A phenylalanine on a loop of the target, UDP-glucose 4-epimerase, stands out at this site, ringed by side chains from the framework and all three binding loops (CDRs) of a nanobody. The structures here are computed, so read every effect on binding as a prediction rather than a measurement.

Target: METDDTTTPPRGVLAAAPGLPGETNSRVALTQPALDLLRRLRGQHGPLMFHQSGGCCDGSSPMCYPAGDFITSEADVLLGVFDLDGEALEFWMSREQFEYWKHTHLTVDVVTGRGSGFSVEAPEGKRFLIRSRLMGS

Starting nanobody: EVQLVESGGRLVRTGGSLRLSCAASGSTFSKLSMGWFRQAPGKEREVVALISPRGRFIWHADFVKGRFTISRDNAKNTVYLQMNSLKPEDTAVYYCAAHDLRTGEEYWGQGTQVTVSS

Predicted structure:
Amino acid sequence: METDDTTTPPRGVLAAAPGLPGETNSRVALTQPALDLLRRLRGQHGPLMFHQSGGCCDGSSPMCYPAGDFITSEADVLLGVFDLDGEALEFWMSREQFEYWKHTHLTVDVVTGRGSGFSVEAPEGKRFLIRSRLMGS
Amino acid sequence: EVQLVESGGRLVRTGGSLRLSCAASGSTFSKLSMGWFRQAPGKEREVVALISPRGRFIWHADFVKGRFTISRDNAKNTVYLQMNSLKPEDTAVYYCAAHDLRTGEEYWGQGTQVTVSS
Repeated sequence: METDDTTTPPRGVLAAAPGLPGETNSRVALTQPALDLLRRLRGQHGPLMFHQSGGCCDGSSPMCYPAGDFITSEADVLLGVFDLDGEALEFWMSREQFEYWKHTHLTVDVVTGRGSGFSVEAPEGKRFLIRSRLMGS
Repeated sequence: EVQLVESGGRLVRTGGSLRLSCAASGSTFSKLSMGWFRQAPGKEREVVALISPRGRFIWHADFVKGRFTISRDNAKNTVYLQMNSLKPEDTAVYYCAAHDLRTGEEYWGQGTQVTVSS
């Protein structure tokens, strides 16, 4: 039976260091379920990274890849770097996507369900997803 | 546009082996993650194995671990699934799939039928 607390939006428990030059405020965070899942996946698959290349709104899914598999370029923005138990985990976003998200704070959450089959969490029946809010709110 | 063509599916006896191949064209193959999926009659499509563009991430589902091996040959633009110790429950249509990490696009082949008899 669910409690009243199930209506509370997920809260980020780990904030990424800002990746954009000159910024001091974090733009992306992980919920506790996302952090726990990333620790397990890193243990199974080695260093990881995120890249957001699609979706326009709350509930879209970043892809989680082995670190180094996505070759970044000028077409990408480093939104933040998480310190995952002493190891860097980079969150990248395409520049086109950044135009949608540049005024928002992102929190990476996890739900049960099938997203893209190619994200490293998908074989476990999980899907990372974005919760967003306007920055400064 | 990426085009994927699977081959190698056929009828085999329990305990037998098969090698599936998937030829890719229409994009830089070395920039694609590749995978094998399967769908048996009346079941949802399920992931069998995944391989990252440079082969540094390789994953196999528990139900095929030790029996199936995904590999890729970037010079031939081909991904393979070596299937050993086949069981009747491996009977399915096997699909090759690709994921373009830069665009997020996913591409699918038409599938190849694998049938494992008792």

Numbering is sequential along each chain and follows no antibody scheme. That phenylalanine is target Phe118. Each trial changes the parent sequence, meaning the best binder so far, and is compared with it.

Trial 1. What follows from lysine in place of Gly35 in CDR1 and threonine in place of Gly104 in CDR3?

Result: The variant is inferior by the score. The glycines graze target Phe118 and Ser53, respectively. Lysine may crowd the ring, but the variant cannot be placed reliably, and neither change is tested alone.

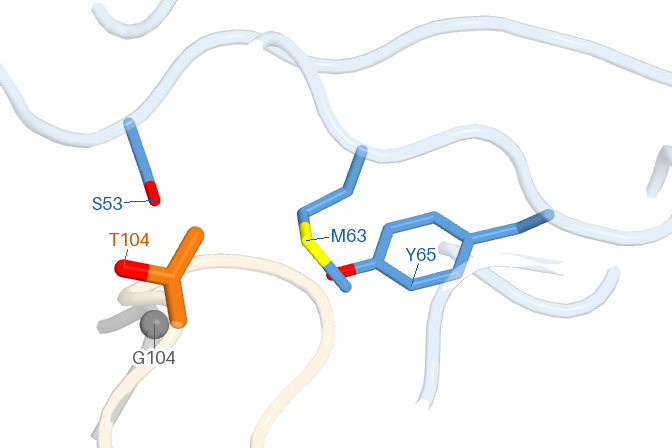
Threonine (orange) in place of Gly104 (gray), overlaid on the parent's pose near target Ser53, Met63 and Tyr65 (blue). The close-ups each come from a single predicted structure, whose polar contacts are dashed; the description keeps to bonds found in a majority of the models.

Trial 2. How does the binder fare with methionine in place of both Gly35 and CDR2's Phe57?

Result: By the score, it is inferior. It gives up a ring lying against target His45, Pro66 and Val120 and adds bulk beside Phe118. With no dependable model of the complex, either change could be responsible.

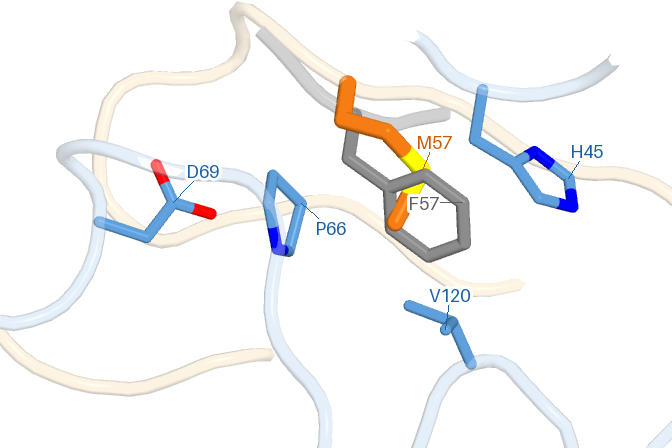
Methionine in place of Phe57, overlaid on the parent's pose near target His45, Pro66 and Val120.

Trial 3. What does leucine in place of Arg56 in CDR2 do?

Result: This variant is superior by the score and becomes the parent sequence. Arginine has no lasting partner, whereas leucine rests on target Pro66, Gly68 and Asp69, and binder Arg54 gains a backbone hydrogen bond to Asp69. A compact nonpolar side chain seems to suit this surface.

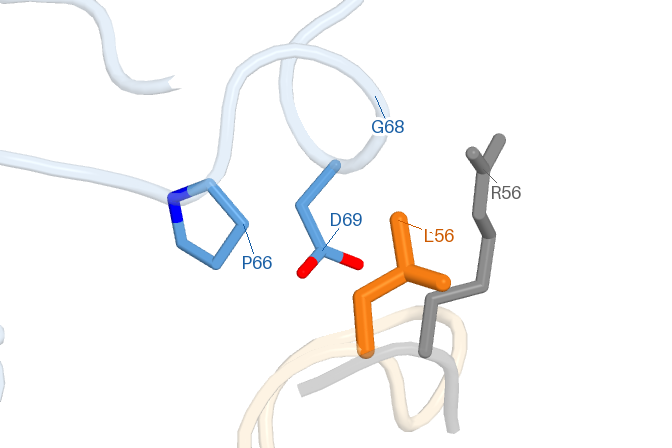
Leucine in place of Arg56, with target Pro66, Gly68 and Asp69.

Trial 4. What about proline in place of Phe57?

Result: Proline proves superior by the score and is kept. The ring's contacts vanish and the binder shifts, losing several CDR2 contacts with target Gly68 and Asp69. Binder Val47 now meets target Gly117, and Leu101 forms a backbone hydrogen bond with target Ile71. Since proline has no steady contact, the benefit may come from the new seating.

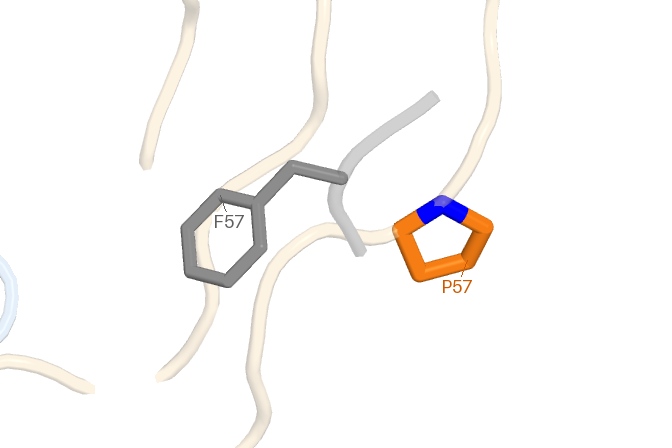
Proline in place of Phe57, with the earlier binder overlaid on the new pose.

Trial 5. How does tyrosine in place of Leu101 in CDR3 compare?

Result: It is far inferior by the score. Leucine lies against target Tyr65 and bonds through its backbone to Ile71. The larger ring may not fit this arrangement, though no reliable pose confirms that.

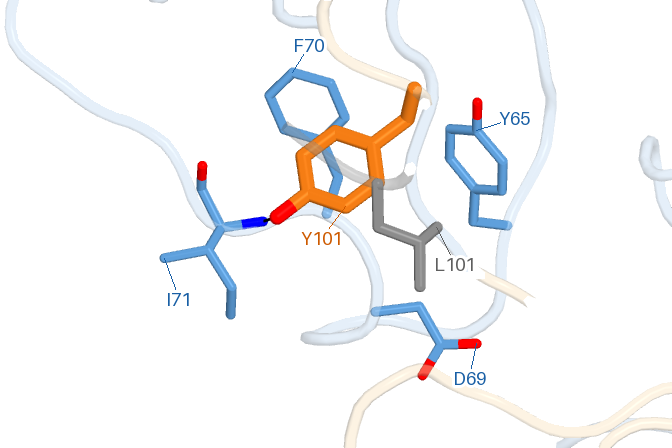
Tyrosine in place of Leu101, with target Tyr65, Asp69, Phe70 and Ile71.

Trial 6. What happens with histidine in place of Gly104 and aspartate in place of Glu106, both in CDR3?

Result: The pair is superior by the score, and both carry forward. Where glycine only brushes the surface, histidine hydrogen-bonds to the side chain and backbone of target His51 and packs against Gln52, Ser53 and Met63. Aspartate keeps the bond to target Ser116 but leaves Phe118, while framework Glu44 gains a salt bridge to target Arg114. Histidine plausibly helps by filling a partly polar space, but its share is not isolated.

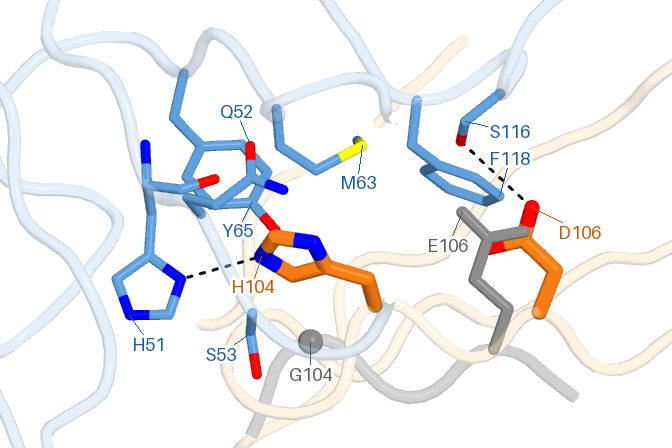
Histidine in place of Gly104 and aspartate in place of Glu106, with target His51, Ser53, Met63, Ser116 and Phe118.

Trial 7. What comes of aspartate in place of His99 in CDR3 and isoleucine in place of Asp106?

Result: The score rates this far inferior. Asp99 still hydrogen-bonds to target Tyr65 but lacks histidine's packing against Met63 and Tyr65. Isoleucine trades the bond to target Ser116 for contact with Phe118. A charge among nonpolar groups may be costly, although both changes could contribute.

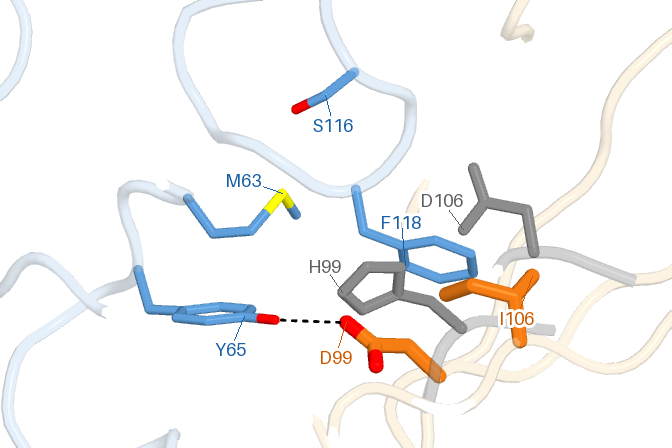
Aspartate in place of His99 and isoleucine in place of Asp106, with target Met63, Tyr65, Ser116 and Phe118.

Trial 8. Where does leucine in place of Ala97, at the base of CDR3, rank?

Result: Leucine is inferior by the score. Both residues touch target Phe118, but with leucine, binder Phe37 loses that ring, Glu44 its salt bridge and His99 its contact with target Met63. The bulk appears to displace neighbors, outweighing some new CDR2 contacts.

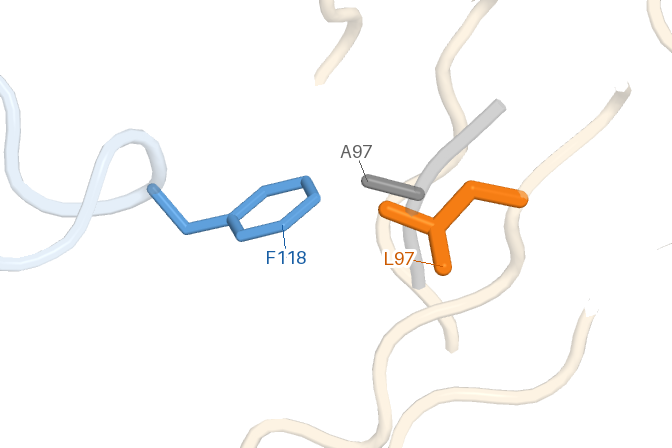
Leucine in place of Ala97, with target Phe118.

Trial 9. And isoleucine in place of Leu101?

Result: The isomer comes out inferior by the score. It retains contacts with target Tyr65 and Phe70 but misses Asp69, suggesting that branching nearer the backbone fits less well.

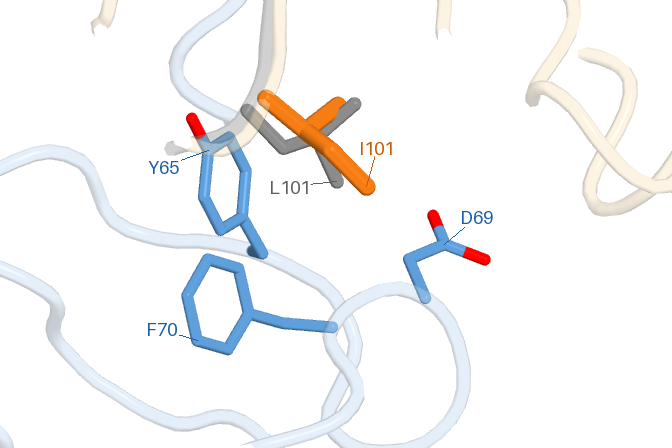
Isoleucine in place of Leu101, with target Tyr65, Asp69 and Phe70.

Trial 10. What follows from threonine in place of CDR1's Ser33, with aspartate in place of both Gly35 and CDR2's Arg54?

Result: Together they are far inferior by the score, and the pose is uncertain. In the parent sequence, Ser33 and Gly35 border target Phe118, and Arg54 skims Gly68. An acid beside the ring or near target Asp69 could be unfavorable, but the effects cannot be separated.

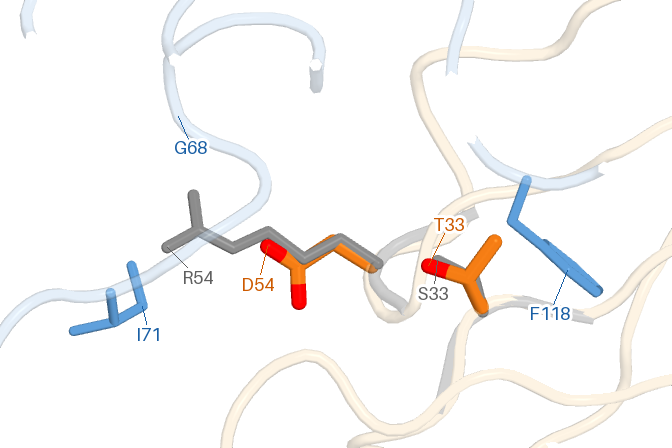
Threonine in place of Ser33 and aspartate in place of Arg54, overlaid on the parent's pose near target Gly68, Ile71 and Phe118.

Trial 11. How do serine in place of Arg54 and glutamate in place of His104 perform?

Result: They are inferior by the score. Serine finds no steady partner, while glutamate hydrogen-bonds to target His51, Ser53 and Tyr65. However, binder Leu101 and Arg102 lose their backbone bonds to Tyr65 and Ser53, so glutamate may be competing with its own loop.

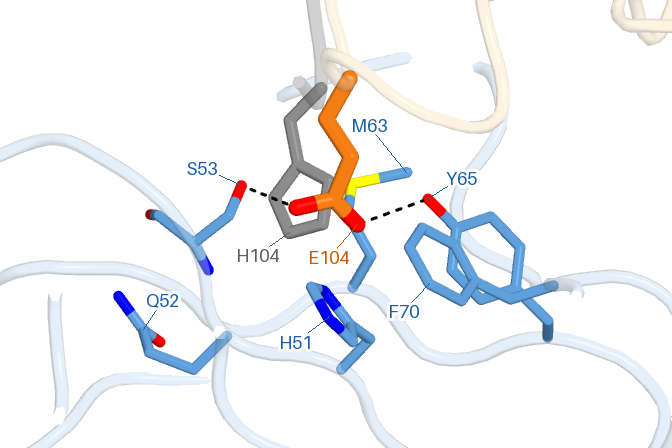
Glutamate in place of His104, with target His51, Ser53, Met63, Tyr65 and Phe70.

Trial 12. What about glutamate in place of Arg102 in CDR3 and leucine in place of Asp106?

Result: By the score, this is far inferior. Arginine pairs with target Asp76, hydrogen-bonds to Ser73 and lies on Phe70, while aspartate bonds to target Ser116. Glutamate would probably repel Asp76, and leucine's side chain cannot hydrogen-bond, but no trustworthy pose shows which matters.

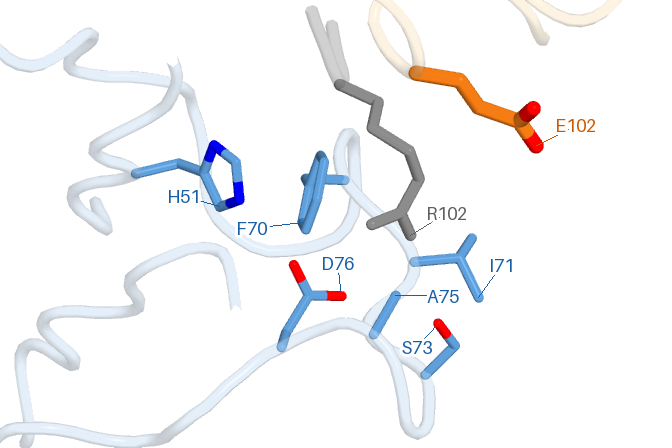
Glutamate in place of Arg102, overlaid on the parent's pose near target Phe70, Ser73 and Asp76.

Trial 13. What does asparagine in place of Ser52 in CDR2 do?

Result: It is about level by the score and is not kept. A glancing contact with target Asp69 becomes a hydrogen bond, and contacts form with Ile71, but CDR3 loses backbone bonds to target Tyr65 and Ser53. Gains and losses seem to cancel.

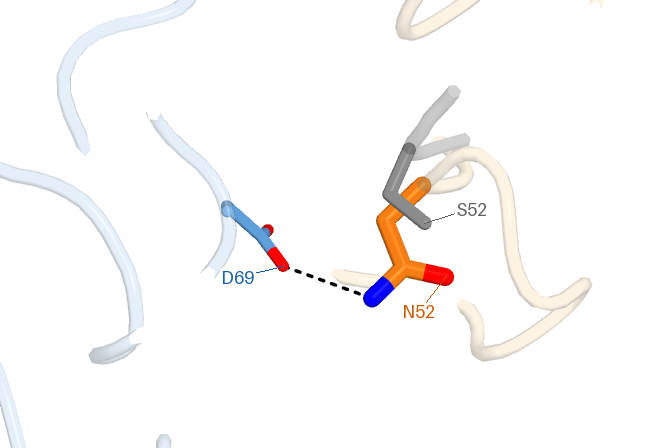
Asparagine in place of Ser52, with target Asp69.

Trial 14. How do arginine in place of Pro57 and tyrosine in place of Leu101 compare?

Result: The score is roughly tied, so the parent sequence stays. Unlike proline, arginine bonds to the backbones of target His45 and Ala67, touches Pro66 and forms a salt bridge with Asp69. Tyrosine keeps leucine's contacts and adds a hydrogen bond to Asp69. Its cost in trial 5 thus appears to depend on its surroundings.

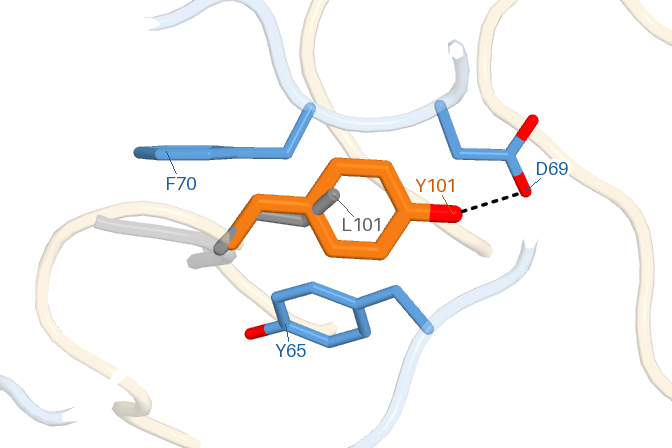
Tyrosine in place of Leu101, with target Tyr65, Asp69 and Phe70.

Trial 15. What happens with glutamine in place of Arg54 and leucine in place of CDR3's Thr103?

Result: Superior by the score, this becomes the parent sequence. The old residues only graze target Gly68 and Ser53, and the new ones hold no steady contact, so the contacts do not explain the gain.

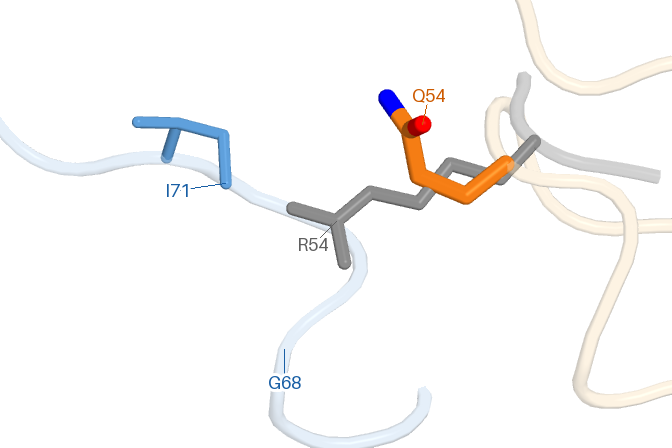
Glutamine in place of Arg54, with target Gly68 and Ile71.

Trial 16. In CDR2, what comes of arginine in place of both Gln54 and Gly55, with phenylalanine in place of Pro57?

Result: The trio is superior by the score and is kept. Proline by now touches target Pro66, but phenylalanine also reaches His45, Val120 and Pro123. Previously unengaged, position 54 bonds through its backbone to target Asp69, and position 55 brushes it. Binder Leu56 regains its packing, though Asp106 loses its bond to target Ser116. Given trial 4, the ring's value probably depends on the rest of the binder.

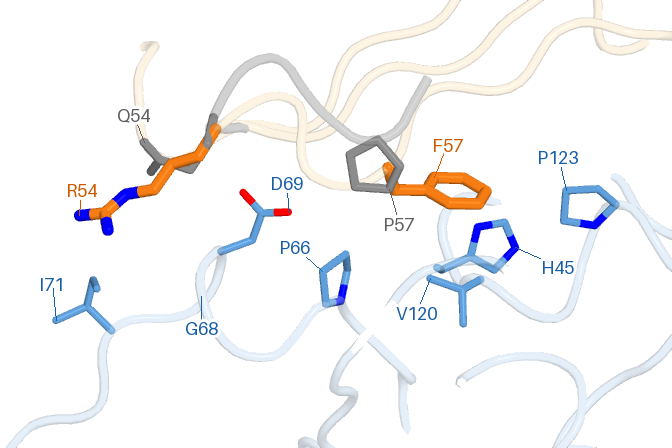
Phenylalanine in place of Pro57 and arginine in place of Gln54, with the earlier binder overlaid on the new pose near target His45, Pro66, Asp69, Val120 and Pro123.

Trial 17. Where does methionine in place of Ala97 rank?

Result: It ranks as inferior by the score. Like alanine it touches target Phe118, but binder Phe37 and Asp106 lose that ring and Glu44 loses its salt bridge. As with leucine, crowding is the likely cause.

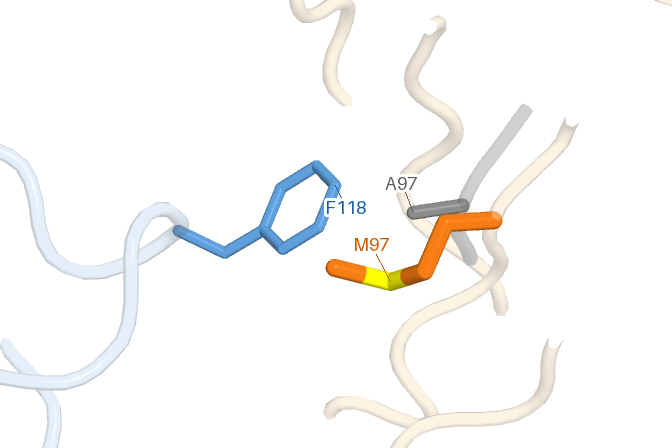
Methionine in place of Ala97, with target Phe118.

Trial 18. What follows from glutamine in place of Leu50 in CDR2 and glycine in place of Asp106?

Result: The variant is far inferior by the score. Glutamine keeps leucine's contact with target Phe118 and adds a bond to its backbone, while glycine loses touch with the ring. The salt bridge to target Arg114 and the bond to the His51 backbone also go. A more polar, less complete enclosure of Phe118 may be responsible.

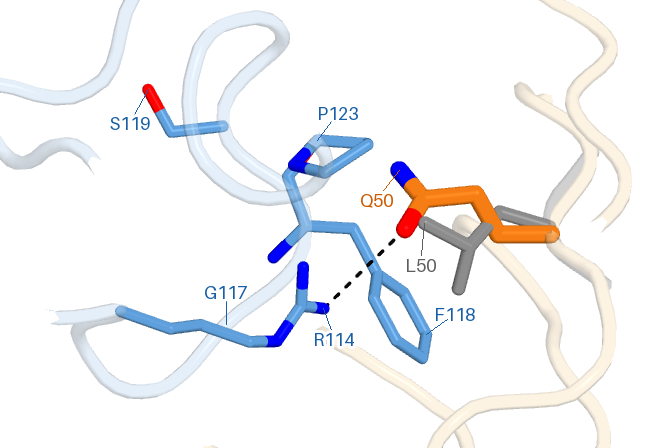
Glutamine in place of Leu50, with target Arg114, Gly117 and Phe118.

The best design overall comes from trial 16 and is far superior to the start by the score, with a confidently predicted interface.

Final nanobody: EVQLVESGGRLVRTGGSLRLSCAASGSTFSKLSMGWFRQAPGKEREVVALISPRRLFIWHADFVKGRFTISRDNAKNTVYLQMNSLKPEDTAVYYCAAHDLRLHEDYWGQGTQVTVSS

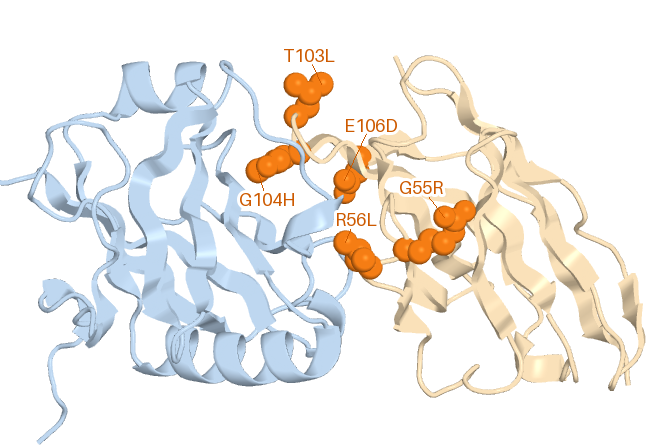
The final complex, with the target pale blue, the binder pale orange and side chains that differ from the start as orange spheres.

The predictions favor a binder that encloses target Phe118 with nonpolar Phe37 and Leu50 and small residues at 33, 35 and 97. In CDR3, they favor histidine at 99 against target Met63 and Tyr65, leucine at 101 against Tyr65 and Phe70, and arginine at 102 opposite Asp76. Histidine at 104, reaching target His51, is favored together with aspartate at 106. In CDR2, they favor leucine at 56 over target Pro66 and hydrogen bonds to Asp69, with phenylalanine or proline at 57 according to context.

They argue against bulk at binder position 97 and, less directly because the changes come in groups, against larger residues at 35, acids at 99, 102 or 104, and loss of the acid at 106. Extra hydrogen bonds bring no dependable predicted gain when neighboring contacts are lost in exchange.